The target was a thermonuclease from Methylophaga, possibly a single domain of the full protein. Its binding site spanned strands and loops rich in arginine, with aromatic side chains and some acidic residues among them.

Target sequence: MVKYFYSVFLLFCLSVSVSATEIYQWTDESGRQIFSDQPADPAAEAIELQPSSNRYLFNVKRVYDGDTFVLENNERVRLLSINTPEISSRHREAEPGGIAARDWLRNKLKQGQVYLQYDTEKRDRYDRQLAYAWTVDGAFINEQLLQQGLAALTIQPPNLQYAEQLITAQQQAVEQKKGIWADKHYQPRKVSTINENDYRGWQRWRLTAKSQSQTRDYWVLKVNDKVSLRIAKKQQALFPPLGTYLNKPLEVRGWISKRGDHYSLFVQHPSAIVTLE

Starting binder, a helical minibinder of 93 residues: LDVDEDELYLIVKRGMRFLSKVEQNEDDGWSIEDGNFDEDELDEFLANFEVFTEVAEERGVDLEADDPEFENMEEKYFYRRGKQLREARERRR

Predicted starting complex, target first:
């Protein structure tokens, strides 16, 4: 009973071995997860760490919505590279698909365990863990949310590890008209239809950018007198030459930021822009 | 009163999306003094901010302190920015 290793604290105190050995996981008598390079408990099970993936096992406490949950250690996890539609709150109705995404994630995590993998930035400015997630049987949660049309792709540099795979997953959902890709709420719309009462939420914006300018920190692709795309100069290397977007019909996916009479689409990754021909 | 943990989390999370738009405008050189926000979205944000502060006071948070203690950084950031935006709207009116 007393047995072996008592807590994450004990694992931390052993100082991390740099050797590429197996990591063992079990739950102690107090309900804490123990991780060690020594299988000191008969119930210890090896967790195979792939050097290219570095996945870690956690216990799930609660699922808040389709892209956010909390672990039994009280860490909040935000799923990387996706956004699920909003669920209802006191002042706002749910967006179409939000409850379905939450219920899907709750069902996927119903056994109470998840593997997490971190990318370059492991925490956001609000101290949430940023992670890719797998079920214990190996299902890639971020990918499956996209494949089912339960989330929109939102790749944010520098967290790019699965960008190509996740782009493909969303493209499959678009082609198969899954979830949000079949819902009238998310039909593509022209930026000329923007008005002060009808621009909010994640949408598929149809536009043609006419010229390029800049601010101190952004490249600006002007659509019309009221609408522009903004791409941070520090992220420019991820994009093709920005001039190649000009004078082409585009679908840009994301949220509009309004400032006075001006509407801006901030684009952090080229995956948010689809050239329509 | 009738705001459970899930609803409070969602109030804060929704507010964070609005704040990210404000932050993007700030990064682009537009300050909150310039009205770097949508007034209708700000109204919704401030309505949720009022609910948040009422719940915080019910839970014993001293909102009059210089650095009120919250359970996590999301709530602390939400409170700090909510105060700034409320004050900025009052100055503009």
């Amino acid at each position: 009973m007393v047995k072996y290793f008592y807590s994450v604290f004990l694992l931390f105190c052993l100082s991390v071995s740099v050797s590429a050995t197996e990591i063992y996981q079990w739950t102690d008598e107090s309900g804490r997860q123990i991780f060690s390079d020594q299988p000191a408990d008969p119930a210890a099970e090896a967790i195979e760490l792939q050097p290219s993936s570095n996945r870690y096992l956690f216990n799930v406490k609660r699922v808040y919505d389709g892209d956010t949950f909390v672990l039994e250690n009280n860490e909040r996890v935000r799923l990387l590279s996706i956004n699920t539609p909003e669920i209802s709150s006191r002042h706002r109705e749910a967006e179409p698909g939000g409850i379905a995404a939450r219920d899907w994630l709750r069902n996927k995590l119903k056994q109470g365990q998840v593997y997490l993998q971190y990318d370059t930035e492991k925490r956001d400015r609000y101290d949430r863990q940023l992670a890719y997630a797998w079920t214990v049987d190996g299902a890639f949660i971020n990918e499956q949310l996209l494949q089912q049309g339960l989330a929109a792709l939102t790749i944010q540099p520098p967290n790019l590890q699965y960008a190509e795979q996740l782009i493909t997953a969303q493209q499959q959902a678009v082609e198969q008209k899954k979830g949000i890709w079949a819902d009238k709420h998310y039909q593509p719309r022209k930026v000329s239809t923007i008005n002060e009462n009808d621009y909010r939420g994640w949408q598929r914006w149809r536009l043609t950018a006419k010229s390029q300018s800049q601010t101190r920190d952004y490249w600006v692709l002007k659509v019309n007198d009221k609408v522009s795309l903004r791409i941070a100069k520090k992220q420019q290397a991820l994009f093709p030459p920005l001039g190649t977007y000009l004078n082409k019909p585009l679908e840009v996916r994301g949220w509009i930021s309004k400032r006075g009479d001006h509407y801006s689409l901030f684009v952090q990754h080229p995956s948010a822009i689809v050239t329509l021909e | 009163l009738d705001v459970d943990e899930d609803e409070l989390y969602l109030i804060v999370k929704r507010g964070m999306r609005f704040l990210s738009k404000v932050e993007q405008n700030e990064d682009d050189g537009w300050s909150i003094e310039d009205g770097n926000f949508d007034e209708d979205e700000l109204d919704e944000f401030l309505a949720n901010f009022e609910v948040f502060t009422e719940v915080a006071e019910e839970r014993g948070v001293d909102l009059e302190a210089d650095d009120p203690e919250f359970e996590n950084m999301e709530e602390k950031y939400f409170y700090r920015r909510g105060k700034q935006l409320r004050e900025a709207r009052e100055r503009r009116r």

All structures and binding outcomes here were computed, and none was checked by experiment. Each candidate was made from the best design so far, called the reference, and compared with it. Mutated positions always belong to the binder.

The first candidate changed M to E at position 73, in helix 3, where the methionine lay against target D127. With this mutation, the binder was predicted to hold the target far more loosely. No reliable pose emerged, so the cause remained open.

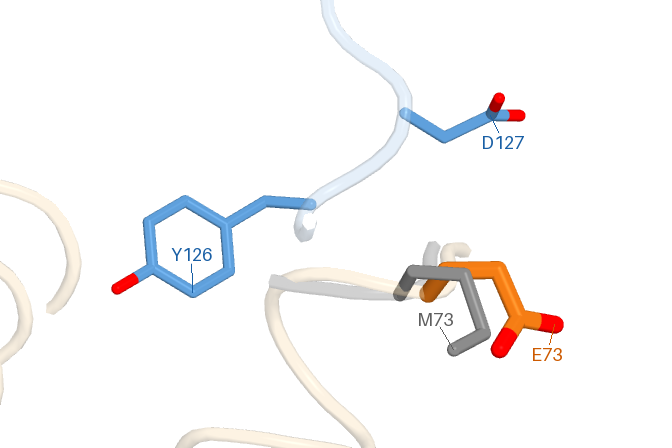
M to E at position 73, overlaid on the reference pose near target Y126 and D127, with the old side chain gray, the new one orange and target residues blue. Only one of the repeated predictions is pictured each time, with dashes for its possible hydrogen bonds; some don't hold up in repeat predictions, and the text doesn't count them.

Next came E to L at position 74, whose glutamate formed salt bridges with target R76 and R128 and touched Y126. This was likely to be very detrimental to binding. Leucine cannot form salt bridges, but with the complex uncertain, their loss could not be established as the cause.

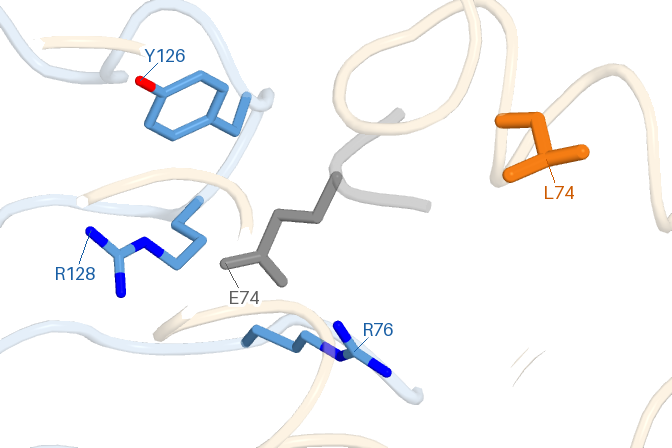
E to L at position 74, overlaid near target R76, Y126 and R128.

The third candidate combined D to Q at position 2, E to Y at 5, G to H at 35 and M to A at 73. Binder E5 paired with target R62 and hydrogen-bonded to Y64, while binder D2 grazed target R90, G35 had no steady partner and M73 met target D127. The computed verdict was much weaker binding. The binder could not be placed reliably, and the lost salt bridge was only one suspect.

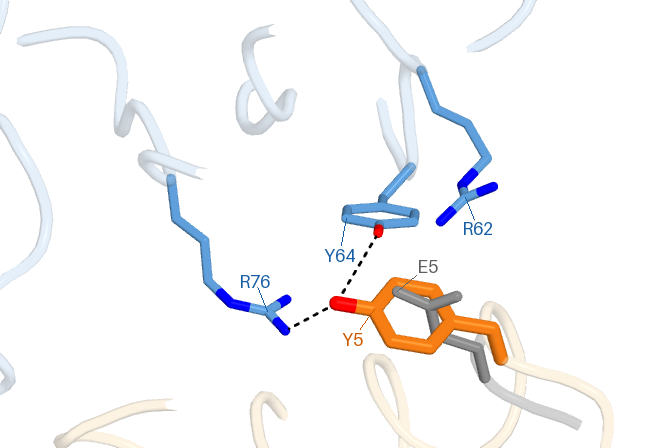
E to Y at position 5, near target R62, Y64 and R76.

The fourth changed E to D at position 5, Y to F at 9, K to E at 21 and E to N at 74. Besides the salt bridges at 5 and 74, this involved hydrogen bonds from Y9 to target T68 and from K21 to the target's I256 backbone. What the set did was sharply reduce predicted binding. No clear pose remained, perhaps partly because neither phenylalanine nor glutamate could donate those hydrogen bonds.

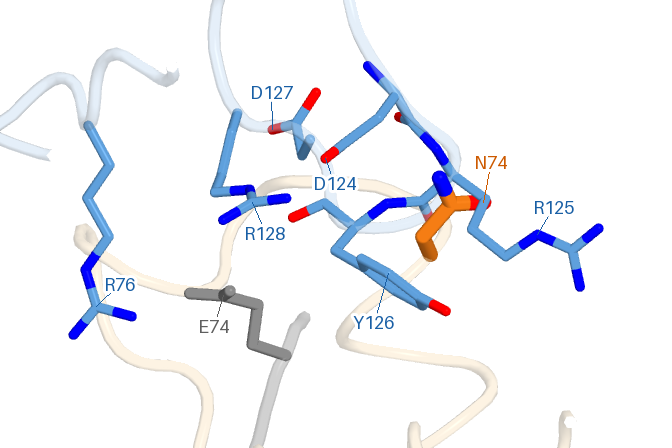
E to N at position 74, overlaid near target R76, Y126 and R128.

The fifth changed R to Q at position 14, R to V at 17, D to Q at 40 and E to I at 44. The helix 1 arginines reached target N83, E86, I87 and S89, and the helix 2 acids paired with target R200 and R92. These mutations rendered the modelled binder far less sticky. Its placement was uncertain, plausibly because so much charge pairing and hydrogen bonding went at once.

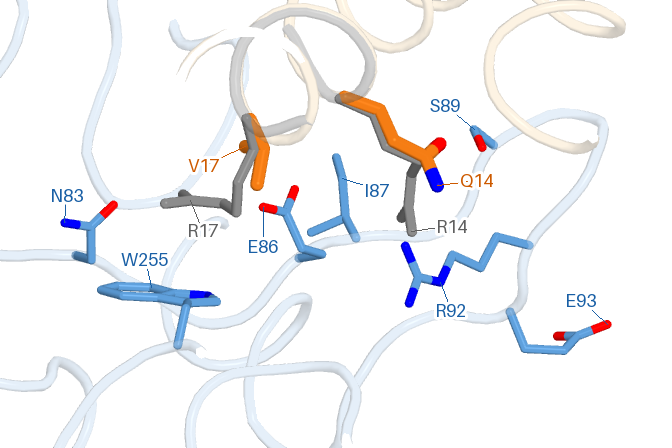
R to Q at position 14 and R to V at 17, overlaid near target N83, E86 and W255.

The sixth carried V to Q at position 3, E to W at 23, D to E at 38 and N to Q at 72. Binder V3 and N72 were peripheral, whereas E23 paired with target R125, and D38 with target R200 and Y199. The reference was predicted to remain much the better binder. There was no dependable pose, though tryptophan removes a charge and the longer glutamate might have misplaced one.

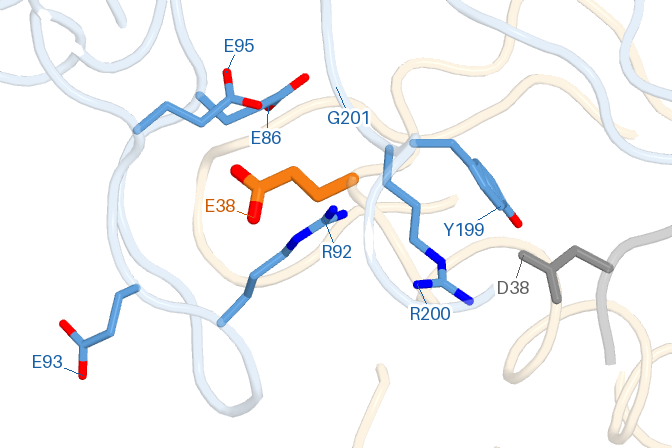
D to E at position 38, overlaid near target Y199 and R200.

The seventh paired D to S at position 27 with N to Y at 36. The aspartate brushed target D217 and Y218, and the asparagine brushed target K258 and R259. Once both were replaced, predicted binding was far looser. No trustworthy pose emerged, and such faint contacts did not explain the drop.

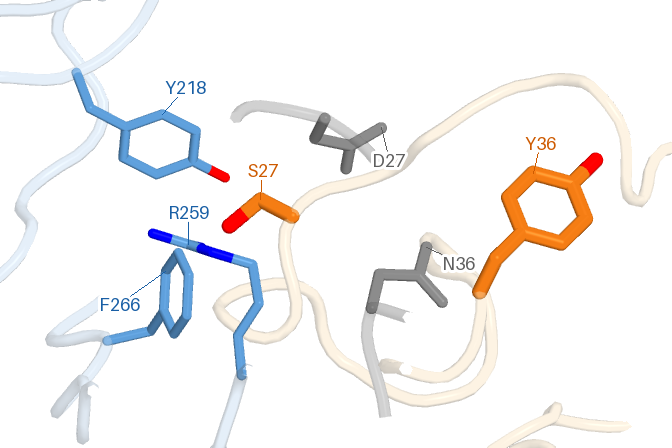
N to Y at position 36 and D to S at 27, overlaid near target Y218, R259 and F266.

The eighth changed L to E at position 10, E to H at 23, N to D at 25 and E to Q at 41, which touched target I87, R125, R259 and R200 respectively. The set was expected to harm binding severely. The complex was unresolved, but putting a charge beside isoleucine and removing salt bridges could both have been costly.

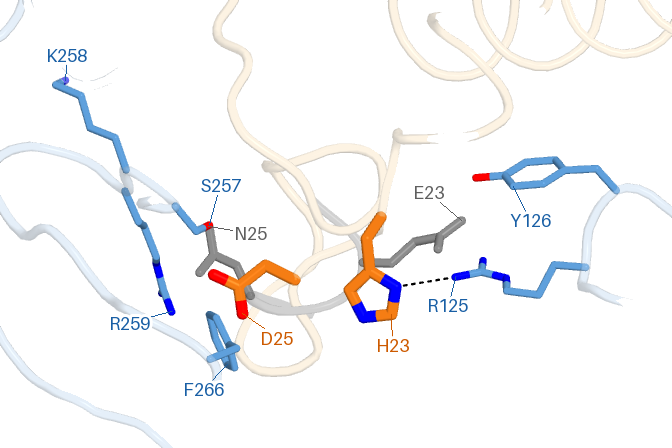
N to D at position 25 and E to H at 23, near target R125, R259 and F266.

The ninth changed only D to E at position 2, a loop residue that skimmed target R90. The prediction was improved binding, and this became the reference. E2 had no steady partner. Elsewhere, binder N25 gained contact with target F266, and binder D38 stopped packing against target Y199. The new side chain's contacts offered no explanation.

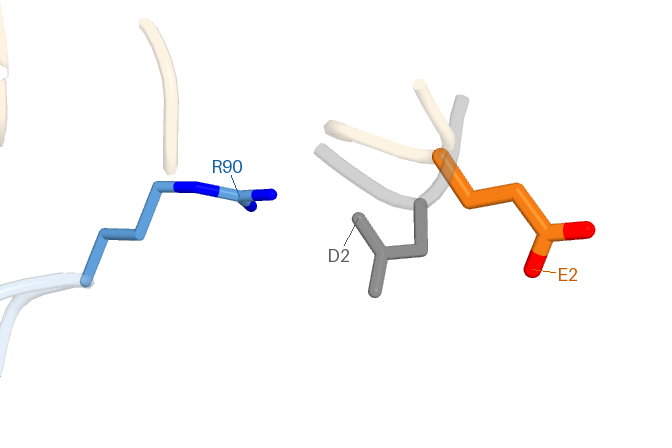
D to E at position 2, near target R90.

The tenth tried N to Y at position 36 alone. In the new reference, this loop residue shared a backbone hydrogen bond with target G260. Its effect was to cut predicted binding steeply, leaving no reliable pose. Tyrosine retains the same backbone groups, so the reason was unclear.

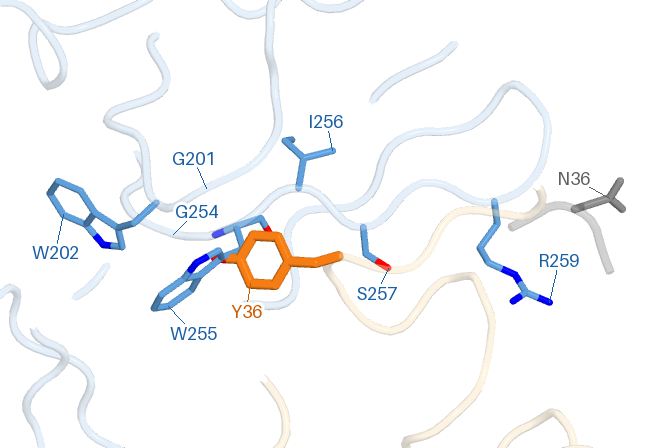
N to Y at position 36, overlaid near target W255, S257 and R259.

The eleventh changed E to D at position 2, R to H at 14, N to G at 36 and V to I at 51. Binder E2 lacked a partner, R14 hydrogen-bonded to the target backbone at I87 and E93, N36 met target G260, and V51 lay against target R90. Together they made the binder much less sticky in the prediction. No pose was convincing, and histidine's shorter reach may have contributed.

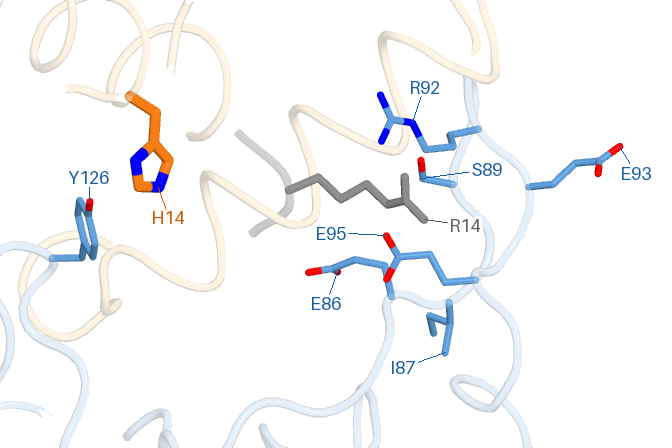
R to H at position 14, overlaid near target E86, I87 and E93.

The twelfth changed L to D at position 19 and N to L at 25, both in helix 1. The old leucine hardly reached target Y126, and the asparagine rested on target R259 and F266. With these in place, the reference was predicted to be outperformed, so both were kept. D19 formed a salt bridge with target R125 and a hydrogen bond with Y126, while L25 covered target S257, R259 and F266. Either the new charge pair or a greasier partner for the aromatic ring could have helped.

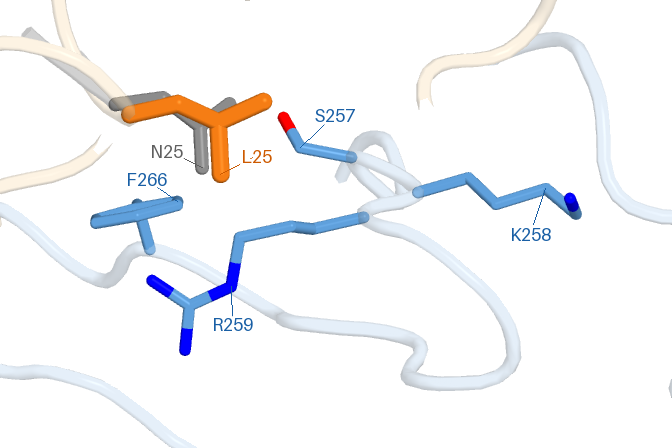
N to L at position 25, near target S257, R259 and F266.

The thirteenth changed D to L at position 19, S to P at 20, Q to N at 24 and N to Y at 48. D19 held its new contacts, S20 grazed target R125, Q24 lay on target F266, and N48 hydrogen-bonded to target H91. The resulting binder was modelled as binding far more loosely. L19 and P20 had no steady contacts, N24 only brushed target Y218, and Y48 leaned on target H91 and R92. Lost polar contacts probably mattered, as might proline's tendency to disrupt a helix.

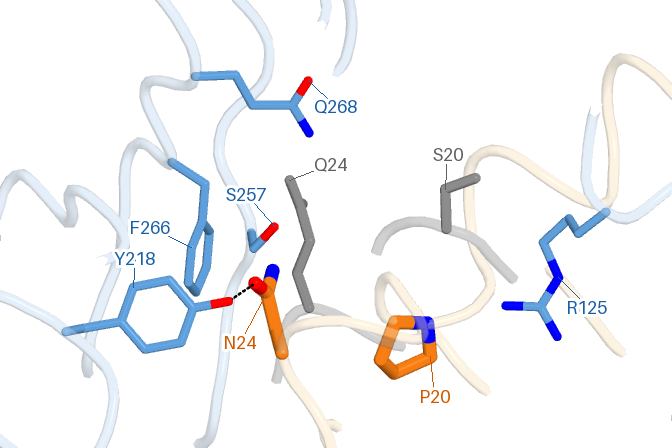
Q to N at position 24 and S to P at 20, near target R125, Y218 and F266.

The fourteenth changed D to N at position 6, Q to R at 24, E to N at 44 and V to P at 51. D6 paired with target R62 and R106, and E44 with target R92, while Q24 and V51 touched target F266 and R90. This was likely to be highly detrimental to binding. The pose was uncertain, with added positive charge facing a basic site and a proline in helix 2 both possible causes.

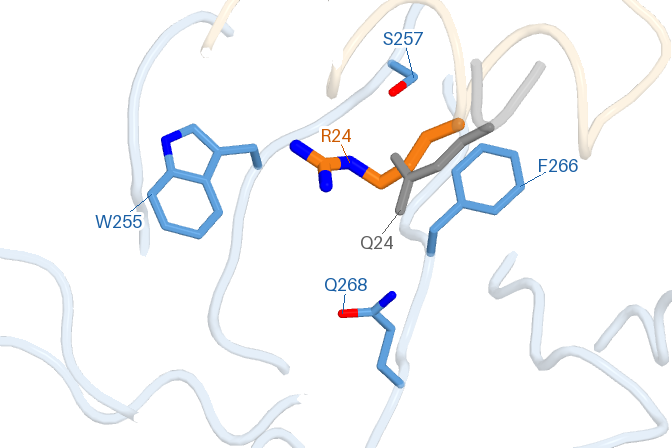
Q to R at position 24, overlaid near target W255, S257 and F266.

The fifteenth combined D to S at position 27, N to Y at 36, M to E at 73 and E to L at 74. The first three positions touched target Y218, G260 and D127 respectively, and E74 engaged target R76, Y126 and R128. The computed call was improved binding, and all four were carried forward. S27 hydrogen-bonded to target Y218, Y36 skimmed target R259 and G260, E73 stayed against target D127, and L74 rested on target Y126 and R128.

The serine's hydrogen bond and the leucine's packing may have offset the lost salt bridge. Yet each mutation had fared badly before, alone or paired. Their effects apparently depended on one another or on the mutations already kept, and the contacts did not reveal how.

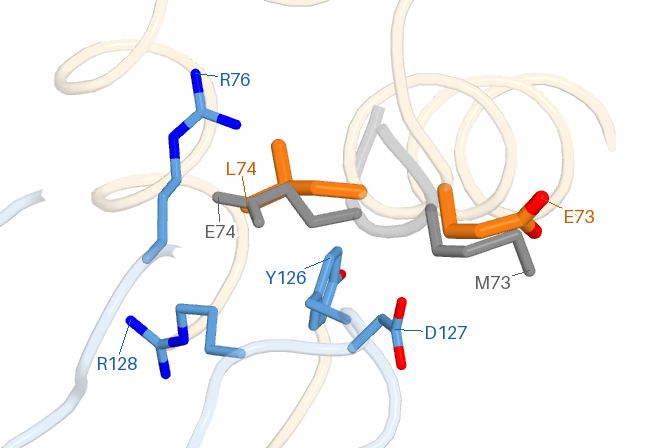
E to L at position 74 and M to E at 73, near target R76, Y126, D127 and R128.

The sixteenth changed R to Q at position 14, L to Y at 25, A to L at 47 and V to L at 51. R14 held the target's loop backbone, L25 covered target F266, A47 grazed target H91, and V51 met target R90. What these did was greatly reduce predicted binding. Without a dependable pose, lost arginine contacts could not be separated from possible crowding by larger side chains.

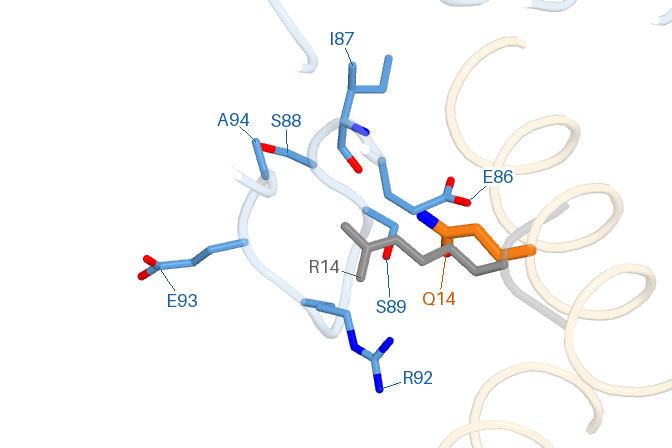
R to Q at position 14, overlaid near target E86, I87, R92 and E93.

The best design was therefore the fifteenth candidate, predicted to bind far better than the start. It carried the new residues E2, D19, L25, S27, Y36, E73 and L74.

Final sequence: LEVDEDELYLIVKRGMRFDSKVEQLESDGWSIEDGYFDEDELDEFLANFEVFTEVAEERGVDLEADDPEFENELEKYFYRRGKQLREARERRR

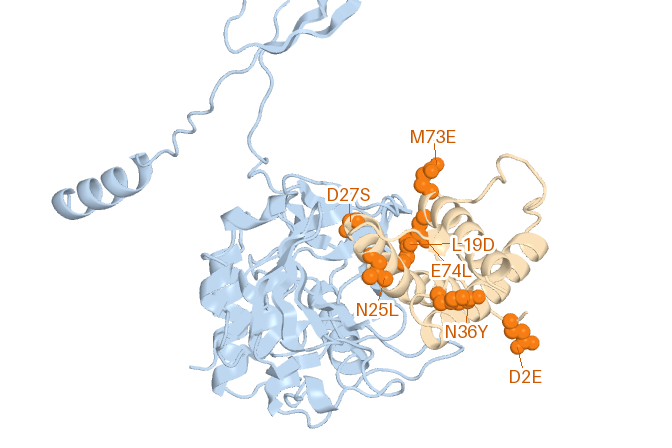
The final complex, with the target pale blue, the binder pale orange and side chains that differ from the start as orange spheres.

The predictions favored an interface carried mainly by helix 1, with acids facing the target's arginines: binder D6 at target R62, E7 at R90, and D19 and E23 at R125. In the same binder-to-target order, D28 met R230, D38 and D40 met R200, and E44 met R92. Long basic side chains suited binder position 13, beside target D65 and D67, and positions 14, 17 and 21, as hydrogen-bond donors. Nonpolar or aromatic residues suited positions 9, 10 and 25, and positions 16, 74, 77 and 78 around target Y126.

The predictions disfavored sets that replaced binder R14, stripped away several acids or put proline in a helix, although none of those changes was isolated. At binder positions 27, 36, 73 and 74, they favored serine, tyrosine, glutamate and leucine only when introduced together, in a binder already carrying E2, D19 and L25.